Side-chain swaps in a minibinder against YcfH

The target was the putative deoxyribonuclease YcfH from Myxococcota.

Target sequence: MGECGLDFARARTPDTRAHQVRVFRAQVELSRTTGLPMSIHCVKAQGPMLEVLRERPTPPSVMHAFSGSAQTACRLVEAGHYISFAANVCVENARKVVEAARAVPDDRLLLETDSPDQTPPGRRPAANEPAFIIDVARRLAELRGVDVAEIATLTRDNGRRVFGIDEPFALHEFDGEDPERSP

Starting binder sequence: MSAEEQFLASFREERRNVGKDSTRANDLLIEAVDKLEELREQGNSDLARALAKEVVAFRQENPQFLQ

The two are predicted to dock like this:
Amino acid sequence: MGECGLDFARARTPDTRAHQVRVFRAQVELSRTTGLPMSIHCVKAQGPMLEVLRERPTPPSVMHAFSGSAQTACRLVEAGHYISFAANVCVENARKVVEAARAVPDDRLLLETDSPDQTPPGRRPAANEPAFIIDVARRLAELRGVDVAEIATLTRDNGRRVFGIDEPFALHEFDGEDPERSP
Amino acid sequence: MSAEEQFLASFREERRNVGKDSTRANDLLIEAVDKLEELREQGNSDLARALAKEVVAFRQENPQFLQ
């Protein structure tokens, strides 16, 4: 399935937040019905996101471009979910996400490019600021004390595991058809 | 034709007509998922799976679901 989730930096009123939660619940139920993993976007809404995910068992899913605490990441991993890091882990003084990047187990770690699918088009930085997947992989390797090849191997294996049922655009694109973004 | 099969036919028609109206798209999504849950509770898993495939396709056609 495509990206879903909560963005309370965009939804600033109780009514717009409640609407986001209602839509997110619907997408969780779609995931439960289909067995398809979600790519979950969460900005300033970790509490509400965890509440919705706890209401019913969900297929293991991906926390897209994770920006929460190590504690939140560990709770999501305990529920079977994967934590994906993007360019935000490369930002200087990003203590919270760096601590999360150190804390996520090897078998739940993912990485991703800073693609248009992760943010609305009108909010995307100019094209001269894309985060390259290599830069993210190198940062994760540095933070975890391993080489880049190990990060590439374990994130590829994790991606294959979470997307074991083919989604047309996600897993096969990373593994076979567009390798310039994989380590 | 059952009421559930009639819902699926109506969903296909509304899906074709939603255009770029994100509010209408989100409301249709919620309505379709409510029907999915109902079908699963009734044990009608074949129709639930068919509707779920249609809803996934609808999601891919309308990638902007956040307001």
């Amino acid at each position: 399935m495509g990206e879903c989730g909560l963005d309370f930096a965009r939804a600033r009123t109780p009514d717009t937040r409640a609407h986001q939660v209602r839509v997110f619940r619907a997408q969780v139920e779609l995931s439960r019905t289909t067995g398809l993993p979600m790519s979950i976007h969460c900005v300033k809404a970790q509490g509400p996101m965890l509440e919705v995910l706890r209401e019913r068992p969900t297929p293991p899913s991906v926390m897209h471009a994770f920006s929460g605490s190590a504690q939140t990441a560990c709770r999501l991993v305990e529920a079977g979910h994967y934590i994906s890091f993007a360019a935000n882990v490369c930002v200087e003084n990003a203590r919270k996400v760096v601590e999360a990047a150190r804390a996520v187990p090897d078998d739940r770690l993912l990485l991703e490019t800073d693609s248009p699918d992760q943010t609305p088009p009108g909010r995307r930085p100019a094209a001269n600021e894309p985060a390259f997947i290599i830069d993210v992989a190198r940062r994760l390797a540095e933070l975890r004390g391993v080489d880049v090849a190990e990060i590439a191997t374990l994130t590829r294996d994790n991606g294959r595991r979470v997307f074991g049922i083919d989604e047309p655009f996600a897993l096969h694109e990373f593994d076979g058809e567009d390798p310039e973004r994989s380590p | 034709m059952s009421a559930e099969e009639q819902f699926l036919a109506s969903f296909r028609e509304e899906r074709r007509n939603v255009g770029k109206d994100s509010t209408r798209a989100n409301d249709l999504l919620i309505e379709a998922v409510d029907k999915l849950e109902e079908l699963r509770e009734q044990g009608n898993s074949d129709l639930a799976r068919a509707l779920a495939k249609e809803v996934v396709a609808f999601r891919q056609e309308n990638p902007q679901f956040l307001q």

Every structure and every effect on binding described here was computed with a model, and none was measured.

1. The first variant combined two binder swaps, I to K at position 30 and L to V at position 36. Both sat on helix 2, where I30 rested against target R22 and V23, and L36 against target T33. The variant was predicted to bind far less avidly than the starting design, which remained the baseline. No reliable bound arrangement emerged. A lysine beside target R22 may have brought charge repulsion, but the two swaps could not be judged separately.

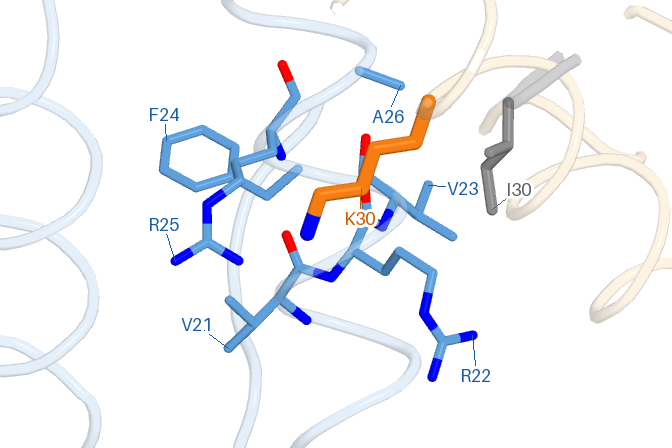
The swap of I to K at position 30, laid onto the earlier pose near target R22, V23 and A26, with the old side chain gray, the new one orange and target residues blue. Here and below, any dashes link polar atoms that lie close in one sampled model; only those that persist from model to model count as bonds in the text.

2. Next came T to R at position 23, on helix 2, where the threonine had no lasting contact with the target. Benchmarked against the baseline, this variant ranked higher for predicted binding and was carried forward. The arginine lay against target H19 and hydrogen-bonded to it, while the binder shifted, bringing its R59 against target G2 and its L66 against target H41. The longer reach apparently outweighed the like charge of target R22 nearby.

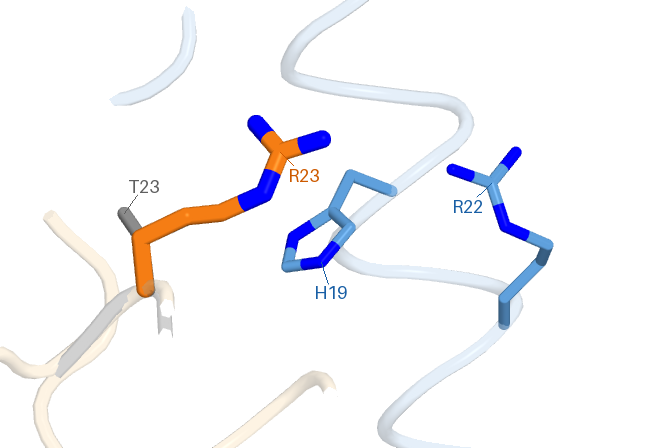
The swap of T to R at position 23, with target H19 and R22.

3. Binder N26, a turn further along, leaned on target V23, and the swap was N to L at position 26. In the model, this change sharply decreased affinity, and it was dropped. The binder could no longer be placed with confidence. Leucine might seem a natural partner for valine, but perhaps the site needed the shape or polarity of asparagine.

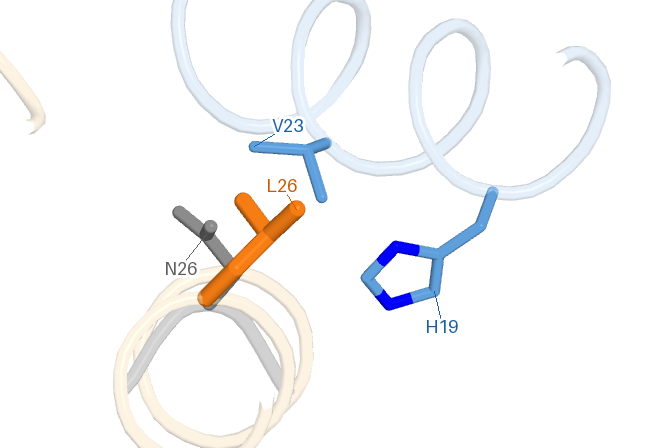
The swap of N to L at position 26, laid onto the earlier pose beside target H19 and V23.

4. On helix 3, V to M at position 55 replaced a valine that touched target L30. The variant was expected to bind less avidly than the baseline, so valine stayed. Methionine still reached target L30, but binder R59 lost its hydrogen bond to target Q27, suggesting that the longer side chain disturbed its neighbor a turn away.

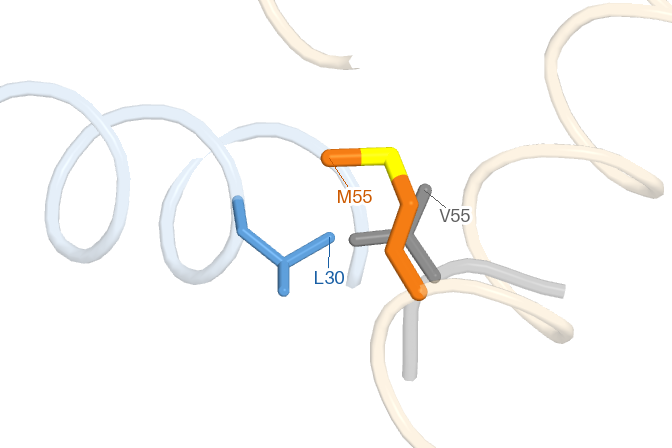
The swap of V to M at position 55, with target L30.

5. This variant paired I to R at position 30 with L to R at position 36, replacing the isoleucine against target R22 and V23 and the leucine against target T33. It ranked far below the baseline for predicted binding and was discarded. There was no trustworthy complex to inspect. Long, charged side chains plausibly suited these packing sites poorly, although either swap could have been responsible.

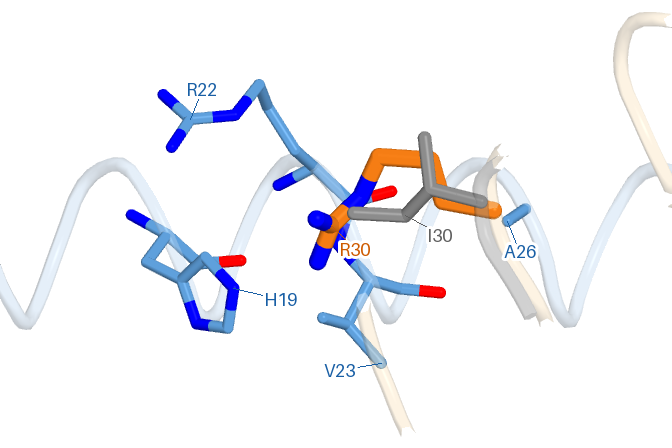
The swap of I to R at position 30, laid onto the earlier pose near target H19, R22, V23 and A26.

6. The swap of A to L at position 52 enlarged a helix 3 residue that only grazed target T34. The change increased computed affinity and joined the baseline. Leucine settled against target T33, while binder L36 lost contact with that threonine and binder V56 came away from target L30 and L36. The larger nonpolar side chain probably covered the threonine well enough to offset those losses.

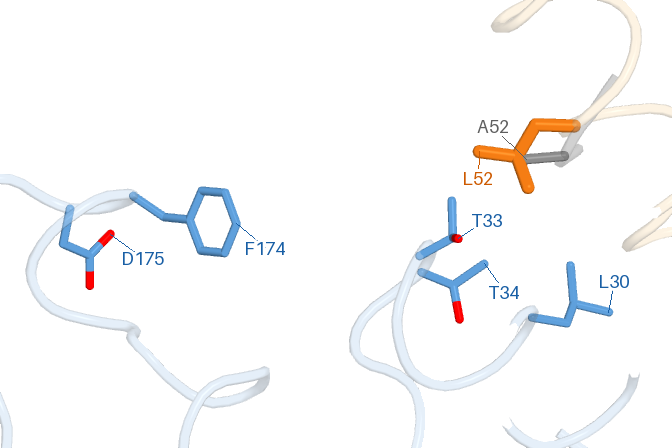
The swap of A to L at position 52, with target L30, T33 and T34.

7. Then came R to L at position 59, on helix 3. The arginine hydrogen-bonded to target Q27 and the backbone of target G2 and E3, and lay along target G2, Q27 and L30. The variant was predicted to bind far less avidly than the baseline, and arginine was retained. Leucine kept only the contact with target L30. Elsewhere, binder D34 gained a salt bridge to target R22, and binder R23 lost its hydrogen bond to target H19. The likeliest cost was that a leucine side chain cannot hydrogen-bond.

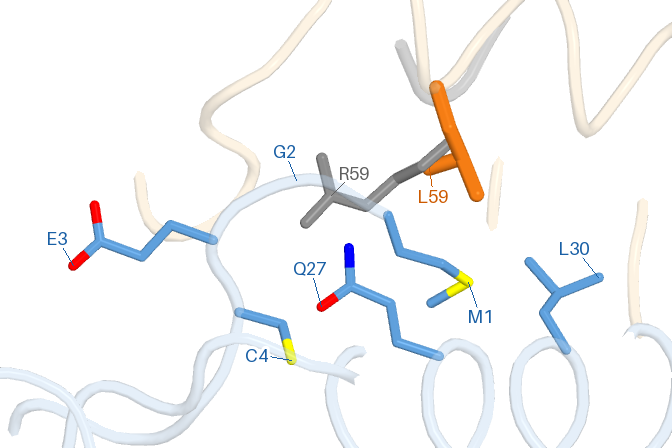
The swap of R to L at position 59, with target G2, E3, Q27 and L30.

8. Two helix 2 swaps came together, I to V at position 30 and A to G at position 32. The isoleucine touched target R22 and V23, while the alanine had no stable target partner. Against the baseline, the pair ranked higher for modelled binding, and both were kept. Valine sat against target V23 and A26, and glycine made no consistent contact. The altered packing offered one possible reason, but this variant alone could credit neither swap.

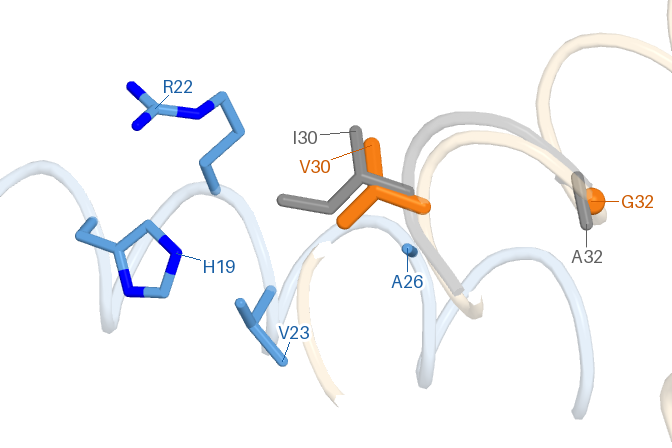
The swaps of I to V at position 30 and A to G at position 32, with target H19, R22, V23 and A26.

9. On helix 3, Q to E at position 64 put a negative charge where glutamine had just brushed target E3. The change left predicted affinity about the same and was not adopted. Glutamate made no persistent contact, so it probably stayed too far from the target for its charge to matter.

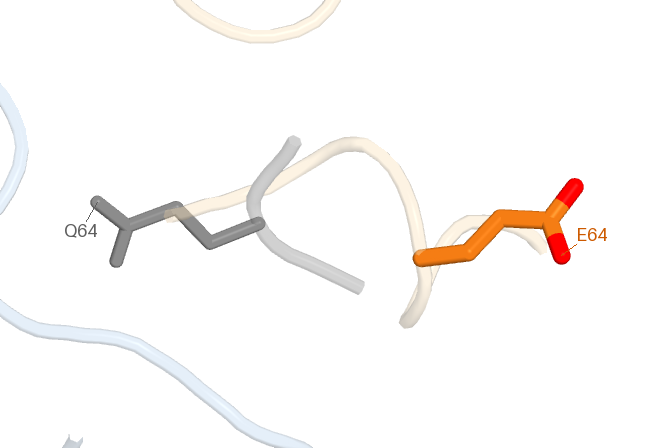
The swap of Q to E at position 64, with no target residue close enough to be drawn.

10. The next swap was R to Q at position 59. In this baseline, arginine touched target M1, G2, Q27 and L30, with hydrogen bonds to Q27 and the backbone of G2 and E3. The variant was expected to bind about as well as the baseline, which stayed in place. Glutamine hydrogen-bonded to target Q27 and the backbone of target M1 and E3, although binder L29 lost contact with target Q27. Hydrogen bonding therefore seemed to matter more here than positive charge.

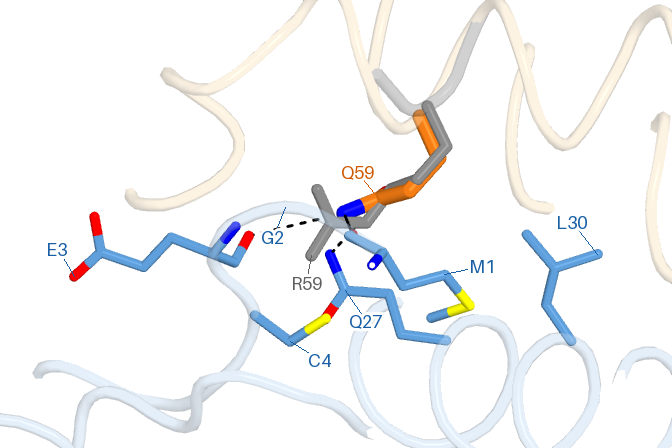
The swap of R to Q at position 59, with target M1, G2, E3, Q27 and L30.

11. Another variant combined R to S at position 23 with L to Q at position 52. The arginine had hydrogen-bonded to target H19, and the leucine had rested on target T33. Benchmarked against the baseline, it ranked lower for predicted binding and was set aside. The binder moved, serine held no target contact, and glutamine lay against target T34. Losing either earlier interaction could have accounted for the decline.

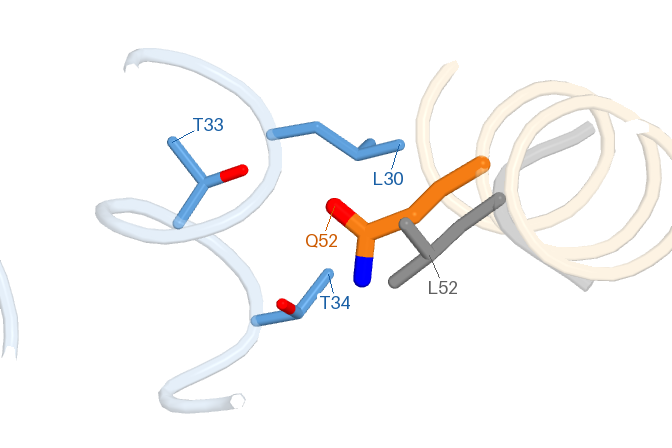
The swap of L to Q at position 52, with target L30, T33 and T34.

12. With R to Y at position 59, an aromatic ring replaced the arginine that bonded to target Q27 and the nearby backbone. The change decreased modelled affinity and was not kept. Tyrosine touched target Q27 and L30 without hydrogen bonds, and in the shifted complex binder L29 and L66 parted from target Q27 and H41, respectively. The rigid ring presumably could not position its hydroxyl to replace the lost bonds.

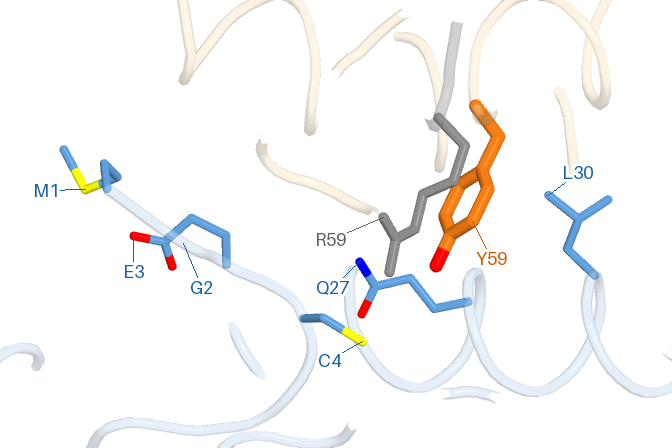
The swap of R to Y at position 59, with target G2, E3, Q27 and L30.

13. The swap of R to M at position 59 put a flexible, nonpolar chain where arginine spanned target M1, G2, E3, Q27 and L30. This variant was predicted to bind far less avidly than the baseline, so arginine stayed. Methionine touched only target L30. As the binder shifted, its N26 met target H19 and its L66 left target H41. Flexibility was apparently no substitute for hydrogen-bond donors.

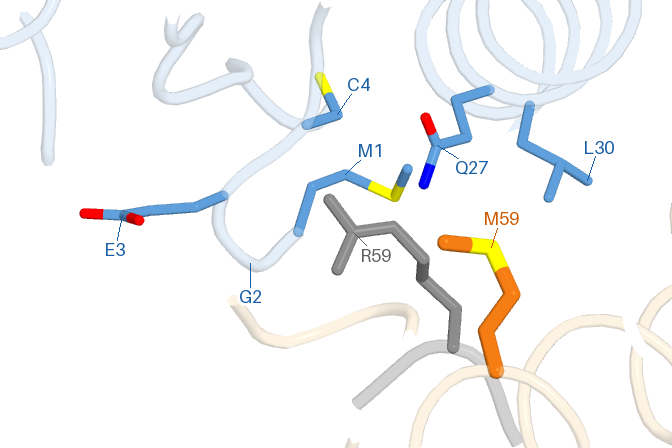
The swap of R to M at position 59, with target M1, G2, E3, Q27 and L30.

14. Next, L to R at position 52 replaced the leucine lying on target T33. The variant ranked below the baseline for computed binding, and leucine was retained. Arginine reached both target T33 and T34, with the binder repositioned. Broader contact thus brought no benefit, perhaps because partly burying a charged group cost more than burying leucine.

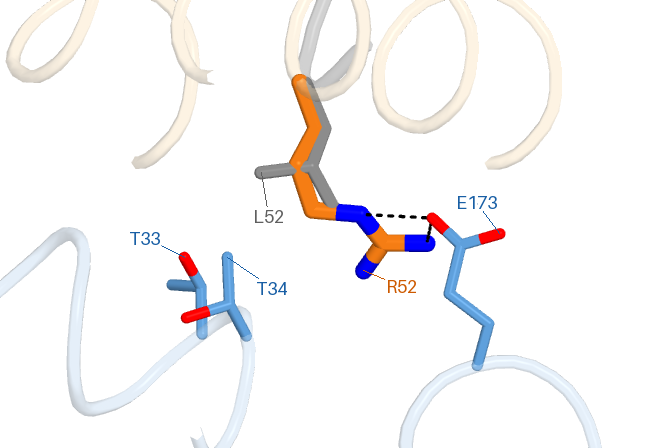
The swap of L to R at position 52, with target T33, T34 and E173.

15. The swap of V to I at position 30 restored the original residue where valine touched target V23 and A26. It did not appreciably alter predicted affinity, and valine remained. Isoleucine again sat against target R22 and V23. Because binder G32 was still present, this suggested that glycine had supplied much of the gain in variant 8, although the contacts did not explain how.

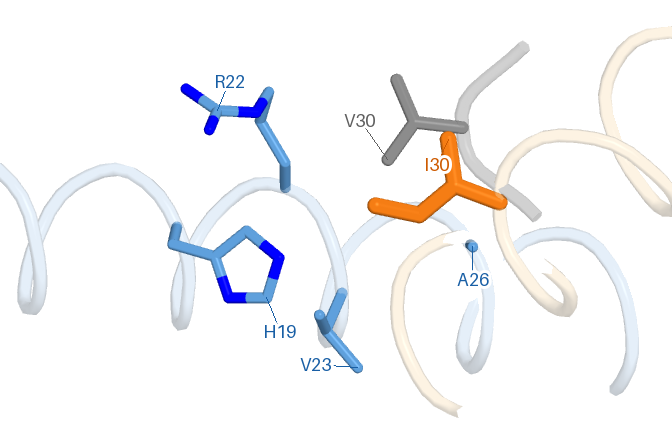
The swap of V to I at position 30, with target R22, V23 and A26.

16. In helix 3, P to A at position 63 replaced a proline in glancing contact with target E3. The variant was expected to bind more avidly than the baseline and took its place. Alanine had no regular target partner, but the binder resettled. Its loop residue Q67 gained hydrogen bonds to the backbone of target G5 and Q20, and its R59 traded a backbone bond from target G2 to M1. Packing was lost between binder R59 and target Q27, and between binder L66 and target H41. Removing proline's constraint may have freed the binder's tail to reach the target.

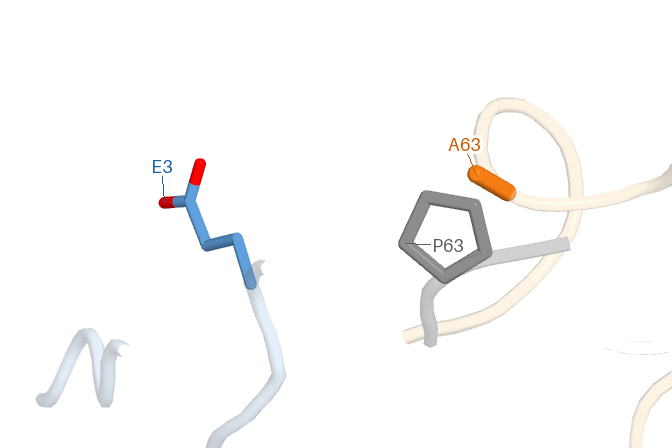
The swap of P to A at position 63, with target E3.

17. On helix 2, D to V at position 34 replaced an aspartate with no sustained target contact. Benchmarked against the baseline, the variant ranked about equally for predicted binding and was not taken up. Valine did not engage the target either, which probably explained the indifference.

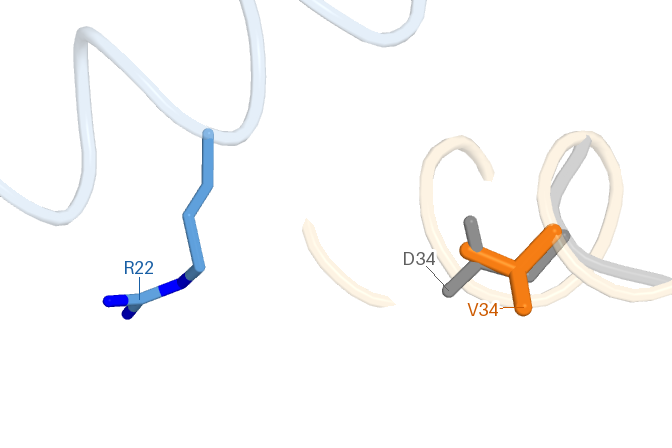
The swap of D to V at position 34, with target R22.

The best design overall was variant 16: MSAEEQFLASFREERRNVGKDSRRANDLLVEGVDKLEELREQGNSDLARALLKEVVAFRQENAQFLQ

It carried T to R at position 23, I to V at position 30, A to G at position 32, A to L at position 52 and P to A at position 63. Its predicted binding ranked far above that of the starting design, and its interface was modelled with confidence.

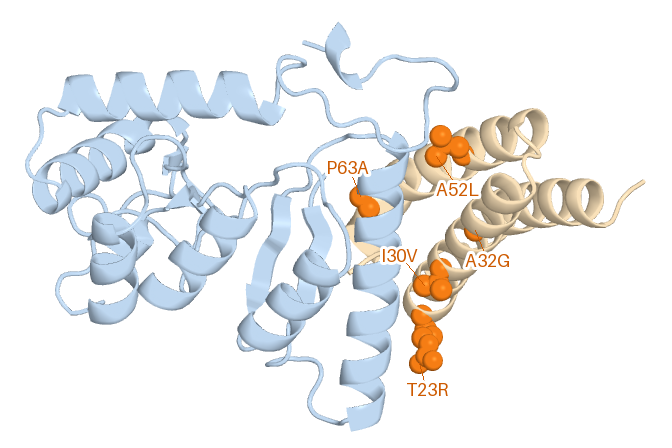
The whole final complex, with the target pale blue, the binder pale orange and the side chains that differ from the start as orange spheres.

Taken together, the predictions favored compact nonpolar side chains along a target helix, with hydrogen bonds around them. Binder L29, V30, V33, L52 and V55 covered the stretch from target V23 to T33. Position 30 accepted valine or isoleucine, position 52 did best with leucine, and position 55 preferred valine to methionine. Beside them, binder E37 formed a salt bridge with target R56, and binder R40 and D27 hydrogen-bonded to target T33 and H19, respectively, though these were never varied.

For polar contacts, the predictions favored arginine at position 23 to reach target H19, and arginine or glutamine at position 59 to bond with target Q27 and the backbone around target E3. They also favored alanine over proline at position 63, with binder Q67 reaching the target backbone, and probably glycine at position 32. The choices they disfavored were leucine, methionine or tyrosine at position 59, leucine in place of asparagine at position 26, and arginine at position 52. Positive charge at position 30 also looked worth avoiding, although it was only tried alongside a swap at position 36.